# Designing a minibinder against a helix-turn-helix domain protein from Clostridia

Target sequence: MKRTRLIEARKNAGLSLRQLAQQLGISKSLVVSIENCRCNPSWEVAQRLERFFGIPVGELLAVEPEQPASQGNRNQCLRGSSERPTR

Starting minibinder: SRRLRRAVDEAADMVNYDKEQDDPDNTLEMEFRVGNLDVTLIYDKTTDIATLIVIDNSGRPPVTTTYTYRVEGGRLVLIKVQ

In silico complex, binder last:
């Protein structure tokens, strides 16, 4: 599952994964994880996404319906903007 | 094992995604968990080598195994276990 709206916004802005990561002050790996629904962004990263793209972050991060039935969520990938217990 | 196979499949997906995006950064480093496995993926585009550092927390003490793969045709082909 992918966050298609976020991926499209990045591509429409002409940004690579690395360039978006740099704009958000986070790692490329965190961008990859967010775009592929491997984790949810922290509140700070979500805010930066909304400010950067000018699109409501709920729309950028919209996920398909199976999310609530599958344990709710994956681990948060908070590298770059919040507490992370492992490197 | 089944958890290791899932970890390798996830790693392959992220490697393939990074390649599909044609990102200028030559390195992808990611951490994720599969069951009781803590996995660190390190992928180097210049060599097409993907390394998985797997910490198995099912026992005491945890066991660390390092798997080295070559990326071929979107698949991870094992070349070394350490």
């Amino acid at each position: 599952m992918k966050r298609t709206r976020l991926i499209e916004a990045r591509k429409n802005a002409g940004l690579s994964l690395r360039q978006l990561a740099q704009q958000l002050g986070i790692s490329k790996s965190l961008v990859v994880s967010i775009e592929n629904c491997r984790c949810n962004p922290s509140w700070e990263v979500a805010q930066r996404l909304e400010r950067f793209f000018g699109i409501p972050v709920g729309e950028l991060l919209a996920v398909e319906p199976e999310q609530p039935a599958s344990q709710g969520n994956r681990n948060q990938c908070l590298r770059g903007s919040s507490e992370r217990p492992t490197r | 094992s089944r958890r290791l196979r899932r970890a390798v499949d996830e790693a392959a997906d992220m490697v393939n995604y990074d390649k599909e995006q044609d990102d200028p950064d030559n390195t992808l480093e990611m951490e994720f968990r599969v069951g009781n496995l803590d996995v660190t993926l390190i992928y180097d585009k210049t060599t097409d080598i993907a390394t998985l550092i797997v910490i198995d927390n099912s026992g005491r003490p945890p066991v660390t195994t390092t798997y080295t793969y070559r990326v071929e045709g979107g698949r991870l082909v094992l070349i070394k276990v350490q």

All the structures and effects described here come from computer predictions of the binding interface, and none has been measured.

## 1. Y17L+P24W

What happens when Y17L+P24W is applied to the starting design, our first parent? Binder Y17, in the first helix, packs against target K2, L17, V32 and N36 and hydrogen-bonds to E35. Binder P24, in the following loop, rests on target S16.

The variant is predicted to bind far more weakly, and it has no reliable docking position. Leucine lacks tyrosine's reach and hydroxyl, while tryptophan may crowd or loosen the loop. Either could be responsible, and the parent stays.

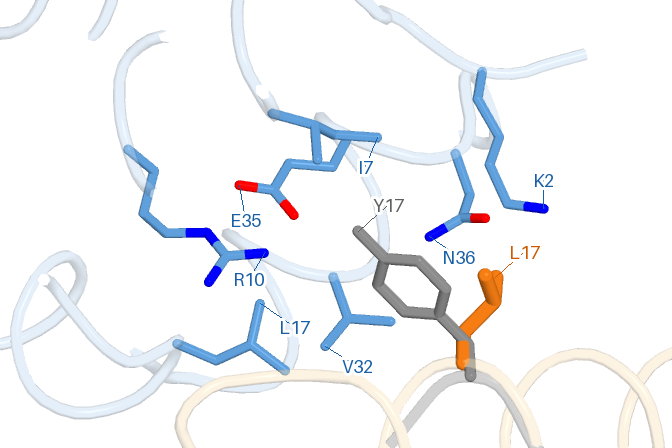
Y17L on the parent's pose near target K2, L17, V32, E35 and N36, with the old side chain gray, the new one orange and target residues blue. Here and below, any dashes link polar atoms that lie close in one sampled model; the text goes by what most predictions agree on, which may be fewer bonds.

## 2. D18Y+V34A

How does the design respond to D18Y+V34A? Binder D18, on the helix, forms a salt bridge with target K28, while V34, on the first strand, has no consistent target contact.

The modelled interaction gets stronger, and this variant becomes the parent. Y18 hydrogen-bonds to target K28 and packs against target L17, although binder D25 stops packing on target R18. Tyrosine plausibly suits a spot where a greasy side chain neighbours a charged one. A34 still makes no steady contact, but its share of the gain is not isolated.

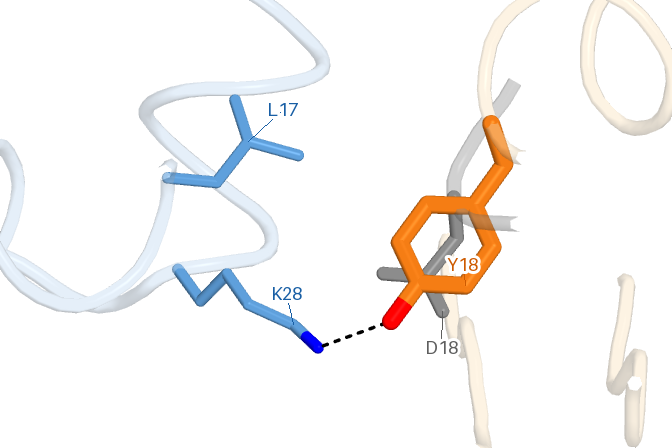
D18Y beside target L17 and K28.

## 3. D23S+F32N

What follows from D23S+F32N? In the binder's loop, D23 lies against target L17 and hydrogen-bonds to its backbone. Binder F32, on the strand, only grazes target R38.

Predicted binding is much weaker, with no trustworthy placement of the binder. Serine may be too short to replace aspartate, or removing phenylalanine may disturb the binder's own packing. Neither replacement is kept.

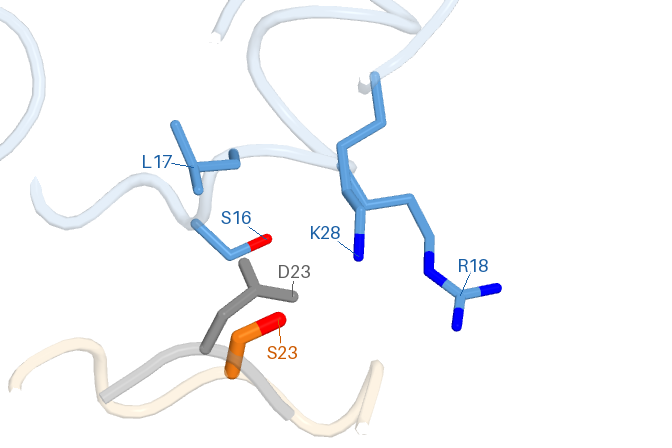
D23S on the parent's pose, with target S16, L17, R18 and K28.

## 4. Y18M

What does methionine do at binder position 18? Y18M replaces the tyrosine that packs against target L17 and hydrogen-bonds to K28.

This variant is predicted to bind more weakly, so Y18 stays. M18 only brushes those target residues. Binder D23 gains a hydrogen bond to the backbone of target R18, but D23 and P24 lose their packing. A flexible hydrophobic chain seems a poor substitute for a flat ring with a polar tip.

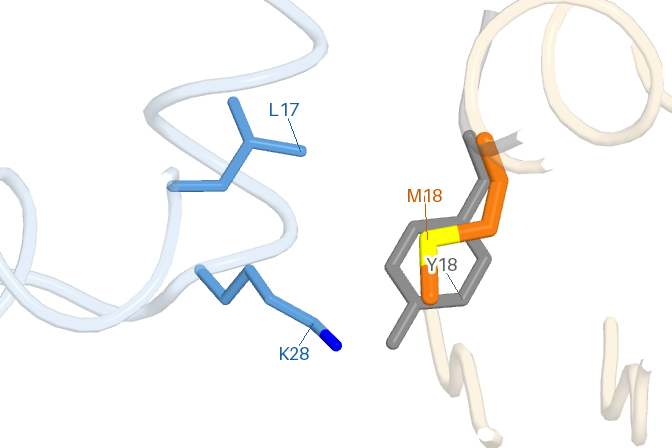
Y18M near target L17 and K28, with the parent laid onto the variant's pose.

## 5. Y17W+Q21F

How do the aromatic replacements Y17W+Q21F fare on the helix? Binder Y17 contacts target K2, V32 and N36 and hydrogen-bonds to E35. Binder Q21 hydrogen-bonds to target R10 and packs against target L17.

The modelled interaction gets far weaker, and no convincing complex emerges. The bulkier rings may not fit, and phenylalanine cannot reproduce glutamine's hydrogen bond. The parent is unchanged.

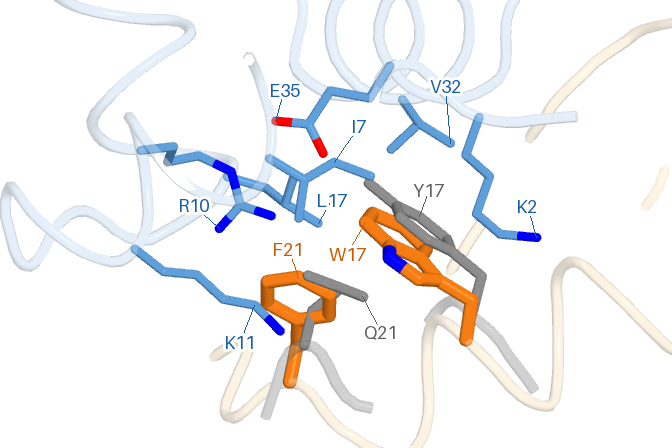
Y17W+Q21F on the parent's pose, near target K2, R10, L17, V32 and E35.

## 6. R6W+D25E

What is the effect of R6W+D25E? Binder R6, early in the helix, has no lasting target contact. Binder D25, in the loop, forms salt bridges with target R18 and K28.

The pair is predicted to bind more tightly and is carried forward. E25 keeps the salt bridges and also packs against target R18, while binder Y18 now packs on target K28. Glutamate's extra length may let it lie along the arginine while keeping the favourable charge. W6 makes no steady contact, though it could contribute indirectly.

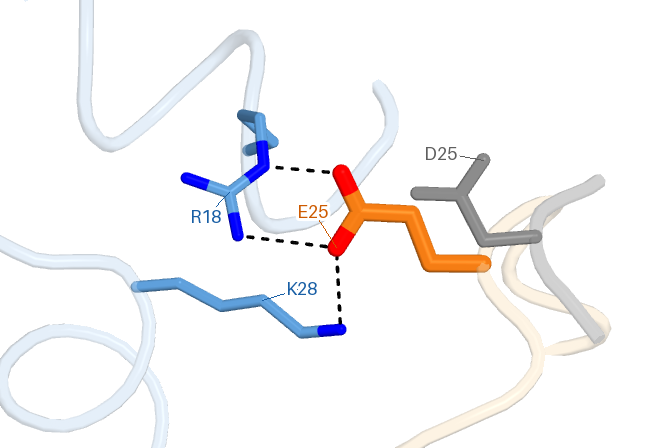
D25E with target R18 and K28.

## 7. T27Y

What changes when T27Y puts a ring on the binder's strand? T27 hydrogen-bonds to target K28 through its own backbone.

Here the modelled interaction gets weaker, and threonine is retained. The backbone bond survives, but binder Y17 stops packing on target E35, and binder D23 loses its packing and hydrogen bond with target L17. The large side chain may shift how the binder sits, without adding a contact of its own.

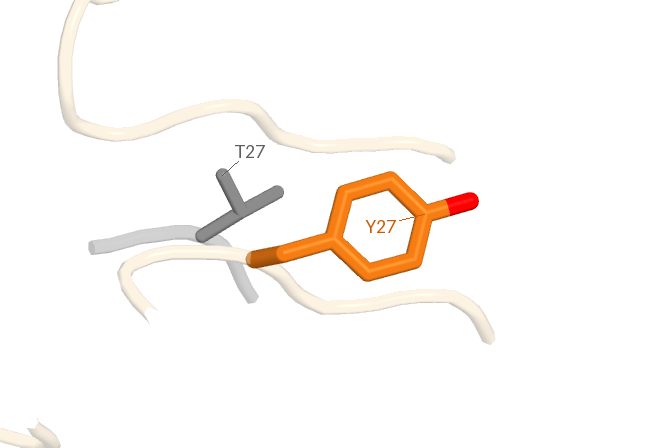
T27Y, with no target residue close enough to be drawn.

## 8. D23L

How does the binder's loop take to D23L? D23 hydrogen-bonds to the backbone of target L17, packs against that residue and forms a salt bridge with target K28.

The variant is predicted to bind far more weakly, and its position on the target becomes uncertain. Leucine resembles aspartate in shape but can form neither polar interaction. This single replacement suggests that the carboxylate matters, which also fits the D23S+F32N result. D23 stays.

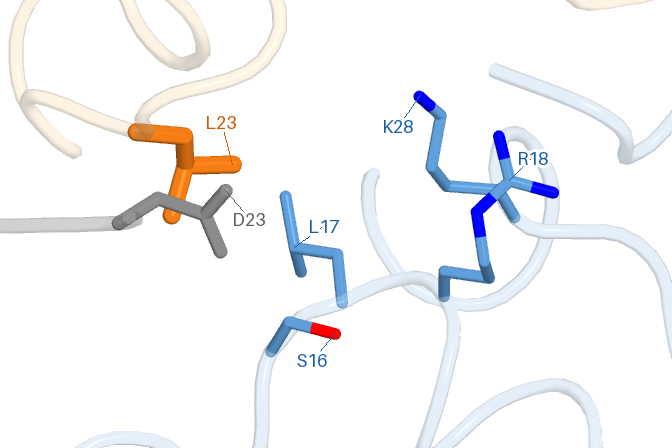
D23L among target S16, L17, R18 and K28.

## 9. A34R

What comes of adding a positive charge with A34R? Binder A34 sits on the strand and has no regular contact with the target.

Predicted binding becomes tighter, and R34 joins the parent. The arginine makes no steady target contact either, so the contacts do not explain the gain.

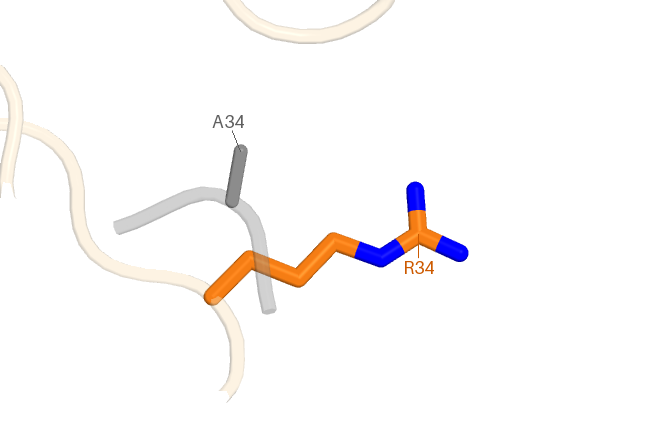
A34R, with the parent laid onto the variant's pose and no target residue near enough to draw.

## 10. E31A+F32V

What happens when E31A+F32V shortens neighbouring side chains on the strand? In this parent, binder E31 forms a salt bridge with target R79 and binder F32 grazes target L78, both near the target's C-terminus.

The modelled interaction gets much weaker, and the pair is dropped. Neither new residue contacts the target consistently, and binder E20 loses a backbone hydrogen bond to target K11. The lost salt bridge may matter, but so may the support that phenylalanine could give the binder's fold.

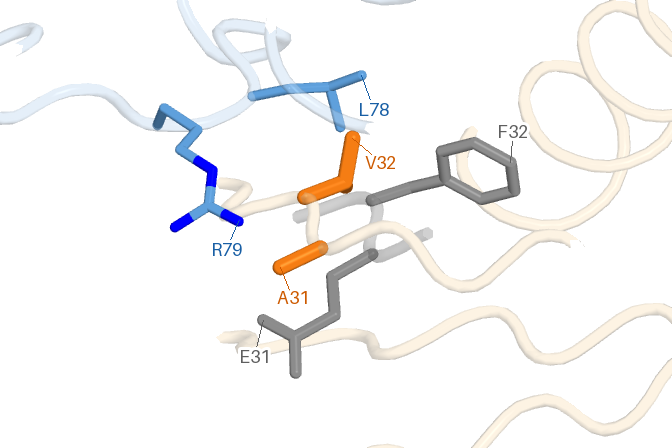
E31A+F32V with target L78 and R79.

## 11. E20Y+Q21D

How does the end of the helix respond to E20Y+Q21D? The backbone of binder E20 hydrogen-bonds to target K11, and binder Q21 hydrogen-bonds to target R10.

This variant is predicted to bind much more weakly and is set aside. D21 forms salt bridges with target R10 and K11 and packs on target L17, and binder Y17 gains contacts too. However, Y20 has no steady partner, binder D23 shifts its hydrogen bond from the backbone of target L17 to that of R18, and binder P24 leaves target S16. The new salt bridges may come at the cost of the loop's fit.

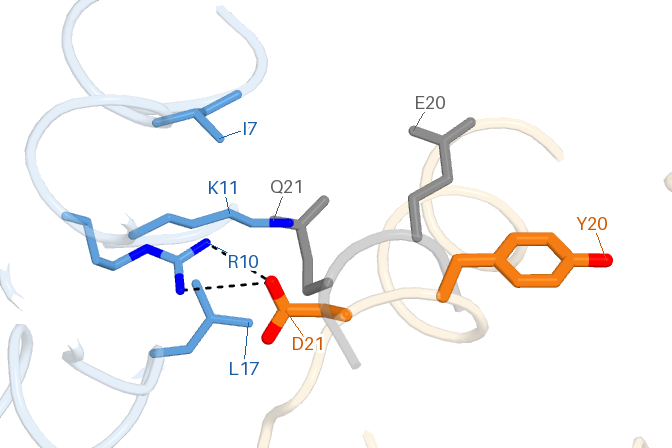
E20Y+Q21D near target I7, R10, K11 and L17.

## 12. M14T+T27N

What do the polar replacements M14T+T27N bring? Binder M14, on the helix, packs against target N36, and binder T27 makes its backbone hydrogen bond to target K28.

The modelled interaction gets stronger, and both pass into the parent. T14 only lightly touches target V32 and N36, N27 keeps the backbone bond, and binder D13 gains a hydrogen bond to target N36. A smaller residue at 14 may make room for that bond, though neither replacement is tested alone.

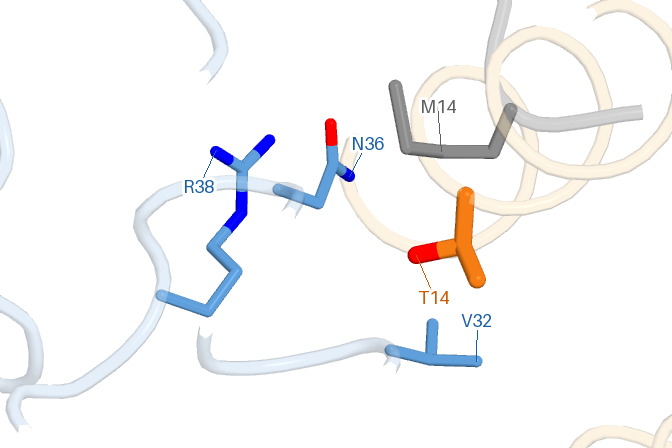
M14T near target V32, N36 and R38.

## 13. L28S

What does L28S do on the binder's strand? L28 makes only glancing contact with target K28 and V32.

Binding is predicted to be far weaker, so leucine remains. S28 gains a hydrogen bond to target K28, but binder D13 loses its bond to target N36. Leucine may help hold the binder in shape, a role that its light contact with the target would not reveal.

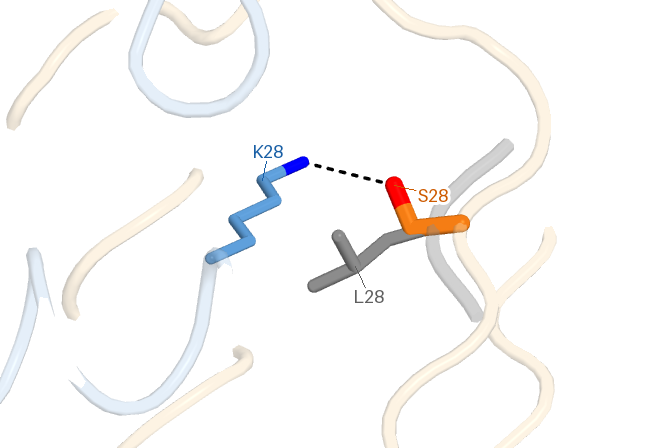
L28S beside target K28, with the parent laid onto the variant's pose.

## 14. Y17H+M30W

How does Y17H+M30W play out? Binder Y17 packs against target K2, V32, E35 and N36 and hydrogen-bonds to E35. Binder M30, on the strand, rests on target S29 and V32.

The modelled interaction gets far weaker, and the parent stands. H17 keeps the bond to target E35 but exchanges V32 for I7. W30 adds packing on target R38 and a hydrogen bond to S33, binder E31 gains a backbone bond to target S29, and binder D13 loses its bond to target N36. The contacts do not readily explain so large a drop, though the changed ring sizes may strain the fit.

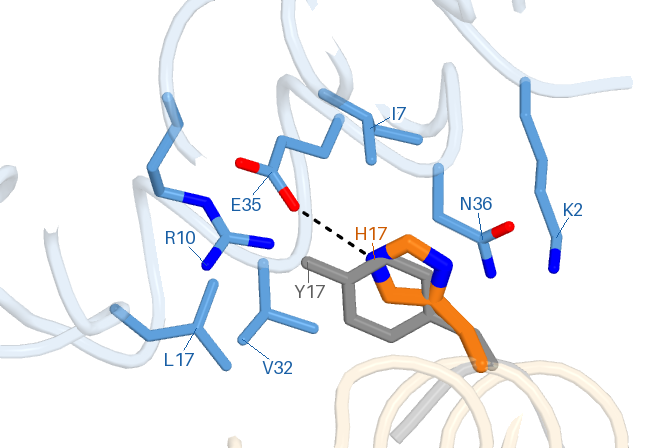
Y17H with target K2, I7, V32, E35 and N36.

## 15. Y17F+R34L

What results from Y17F+R34L? Binder Y17 still lies against target K2, V32 and N36 and hydrogen-bonds to E35, while binder R34 has no consistent target partner.

The variant is predicted to bind far more weakly, with no dependable binding arrangement, and is not kept. Phenylalanine lacks the hydroxyl for bonding to target E35. That cannot be singled out as the cause, because the helpful R34 is also gone, and the H17 variant fares poorly even with that bond.

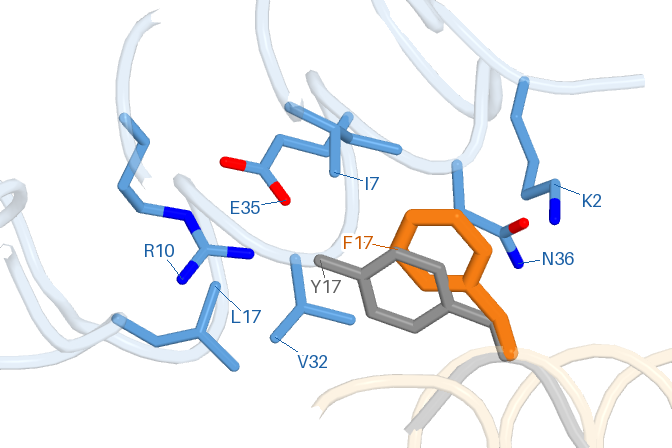
Y17F on the parent's pose, near target K2, V32, E35 and N36.

## 16. D13E+Y18L

Where does D13E+Y18L take the helix? Binder D13 hydrogen-bonds to target N36 and forms a salt bridge with R38. Binder Y18 packs against target L17 and K28 and hydrogen-bonds to K28.

The modelled interaction gets much weaker, leaving the parent in place. E13 merely packs on target R38, and L18 just skims target L17, K28 and V32. Binder D23 and N27 lose their hydrogen bonds, and P24 comes off target S16. Leucine probably shares methionine's shortcomings at 18, and glutamate may be too long at 13.

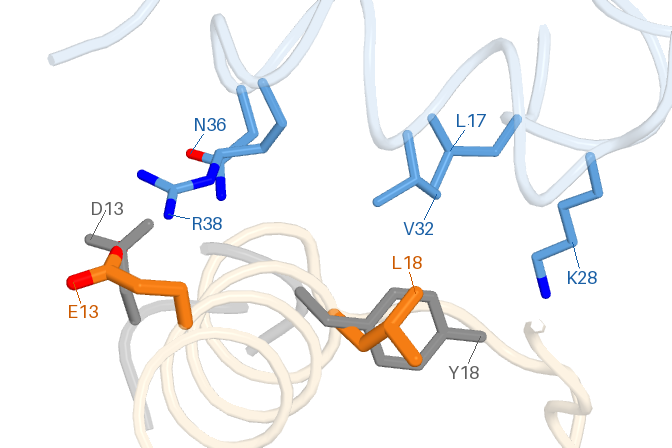
D13E+Y18L with target L17, K28, V32, N36 and R38.

## What this target wants from a binder

The best design is variant 12, which carries R6W+M14T+D18Y+D25E+T27N+V34R relative to the start. It is predicted to bind far more tightly than the starting design, with a confidently modelled interface.

Final sequence: SRRLRWAVDEAADTVNYYKEQDDPENNLEMEFRRGNLDVTLIYDKTTDIATLIVIDNSGRPPVTTTYTYRVEGGRLVLIKVQ

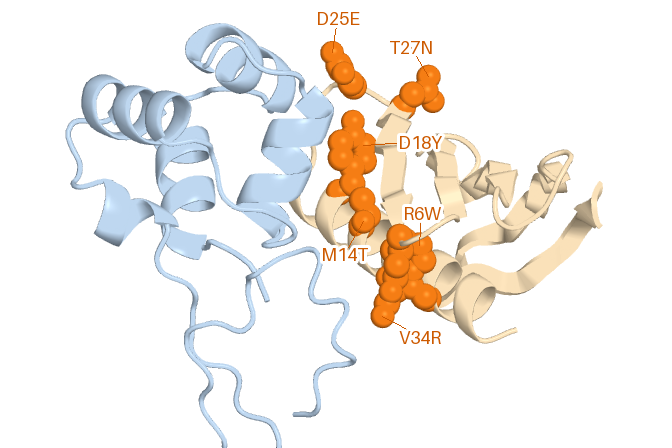
The final complex, with the target pale blue, the binder pale orange and side chains that differ from the start shown as orange spheres.

The predictions favor acidic binder residues facing the target's positive charges: E10 and D13 at R38, E20 at K2, D23 at K28, and E25 at R18 and K28. Binder D23 also hydrogen-bonds to the backbone of target L17, and leucine is a poor substitute for it.

On the helix, they favor tyrosines, which combine packing with hydrogen bonding. Binder Y18 covers target L17 and K28, while binder Y17 reaches target K2, V32, E35 and N36. Every variant that changes Y17 fares far worse, although each carries a second replacement. Binder Q21 offers an amide to target R10, P24 rests on target S16, and M30 lays a flexible nonpolar chain on target S29 and V32. A modest side chain appears to suit binder position 27, whose backbone bonds to target K28.

The predictions argue against aliphatic residues at binder position 18, a bulky ring at 27, and giving up L28 or the E31 and F32 pair. They also favor R34, which has no steady target contact, and show that new hydrogen bonds or salt bridges can accompany a much weaker modelled interaction.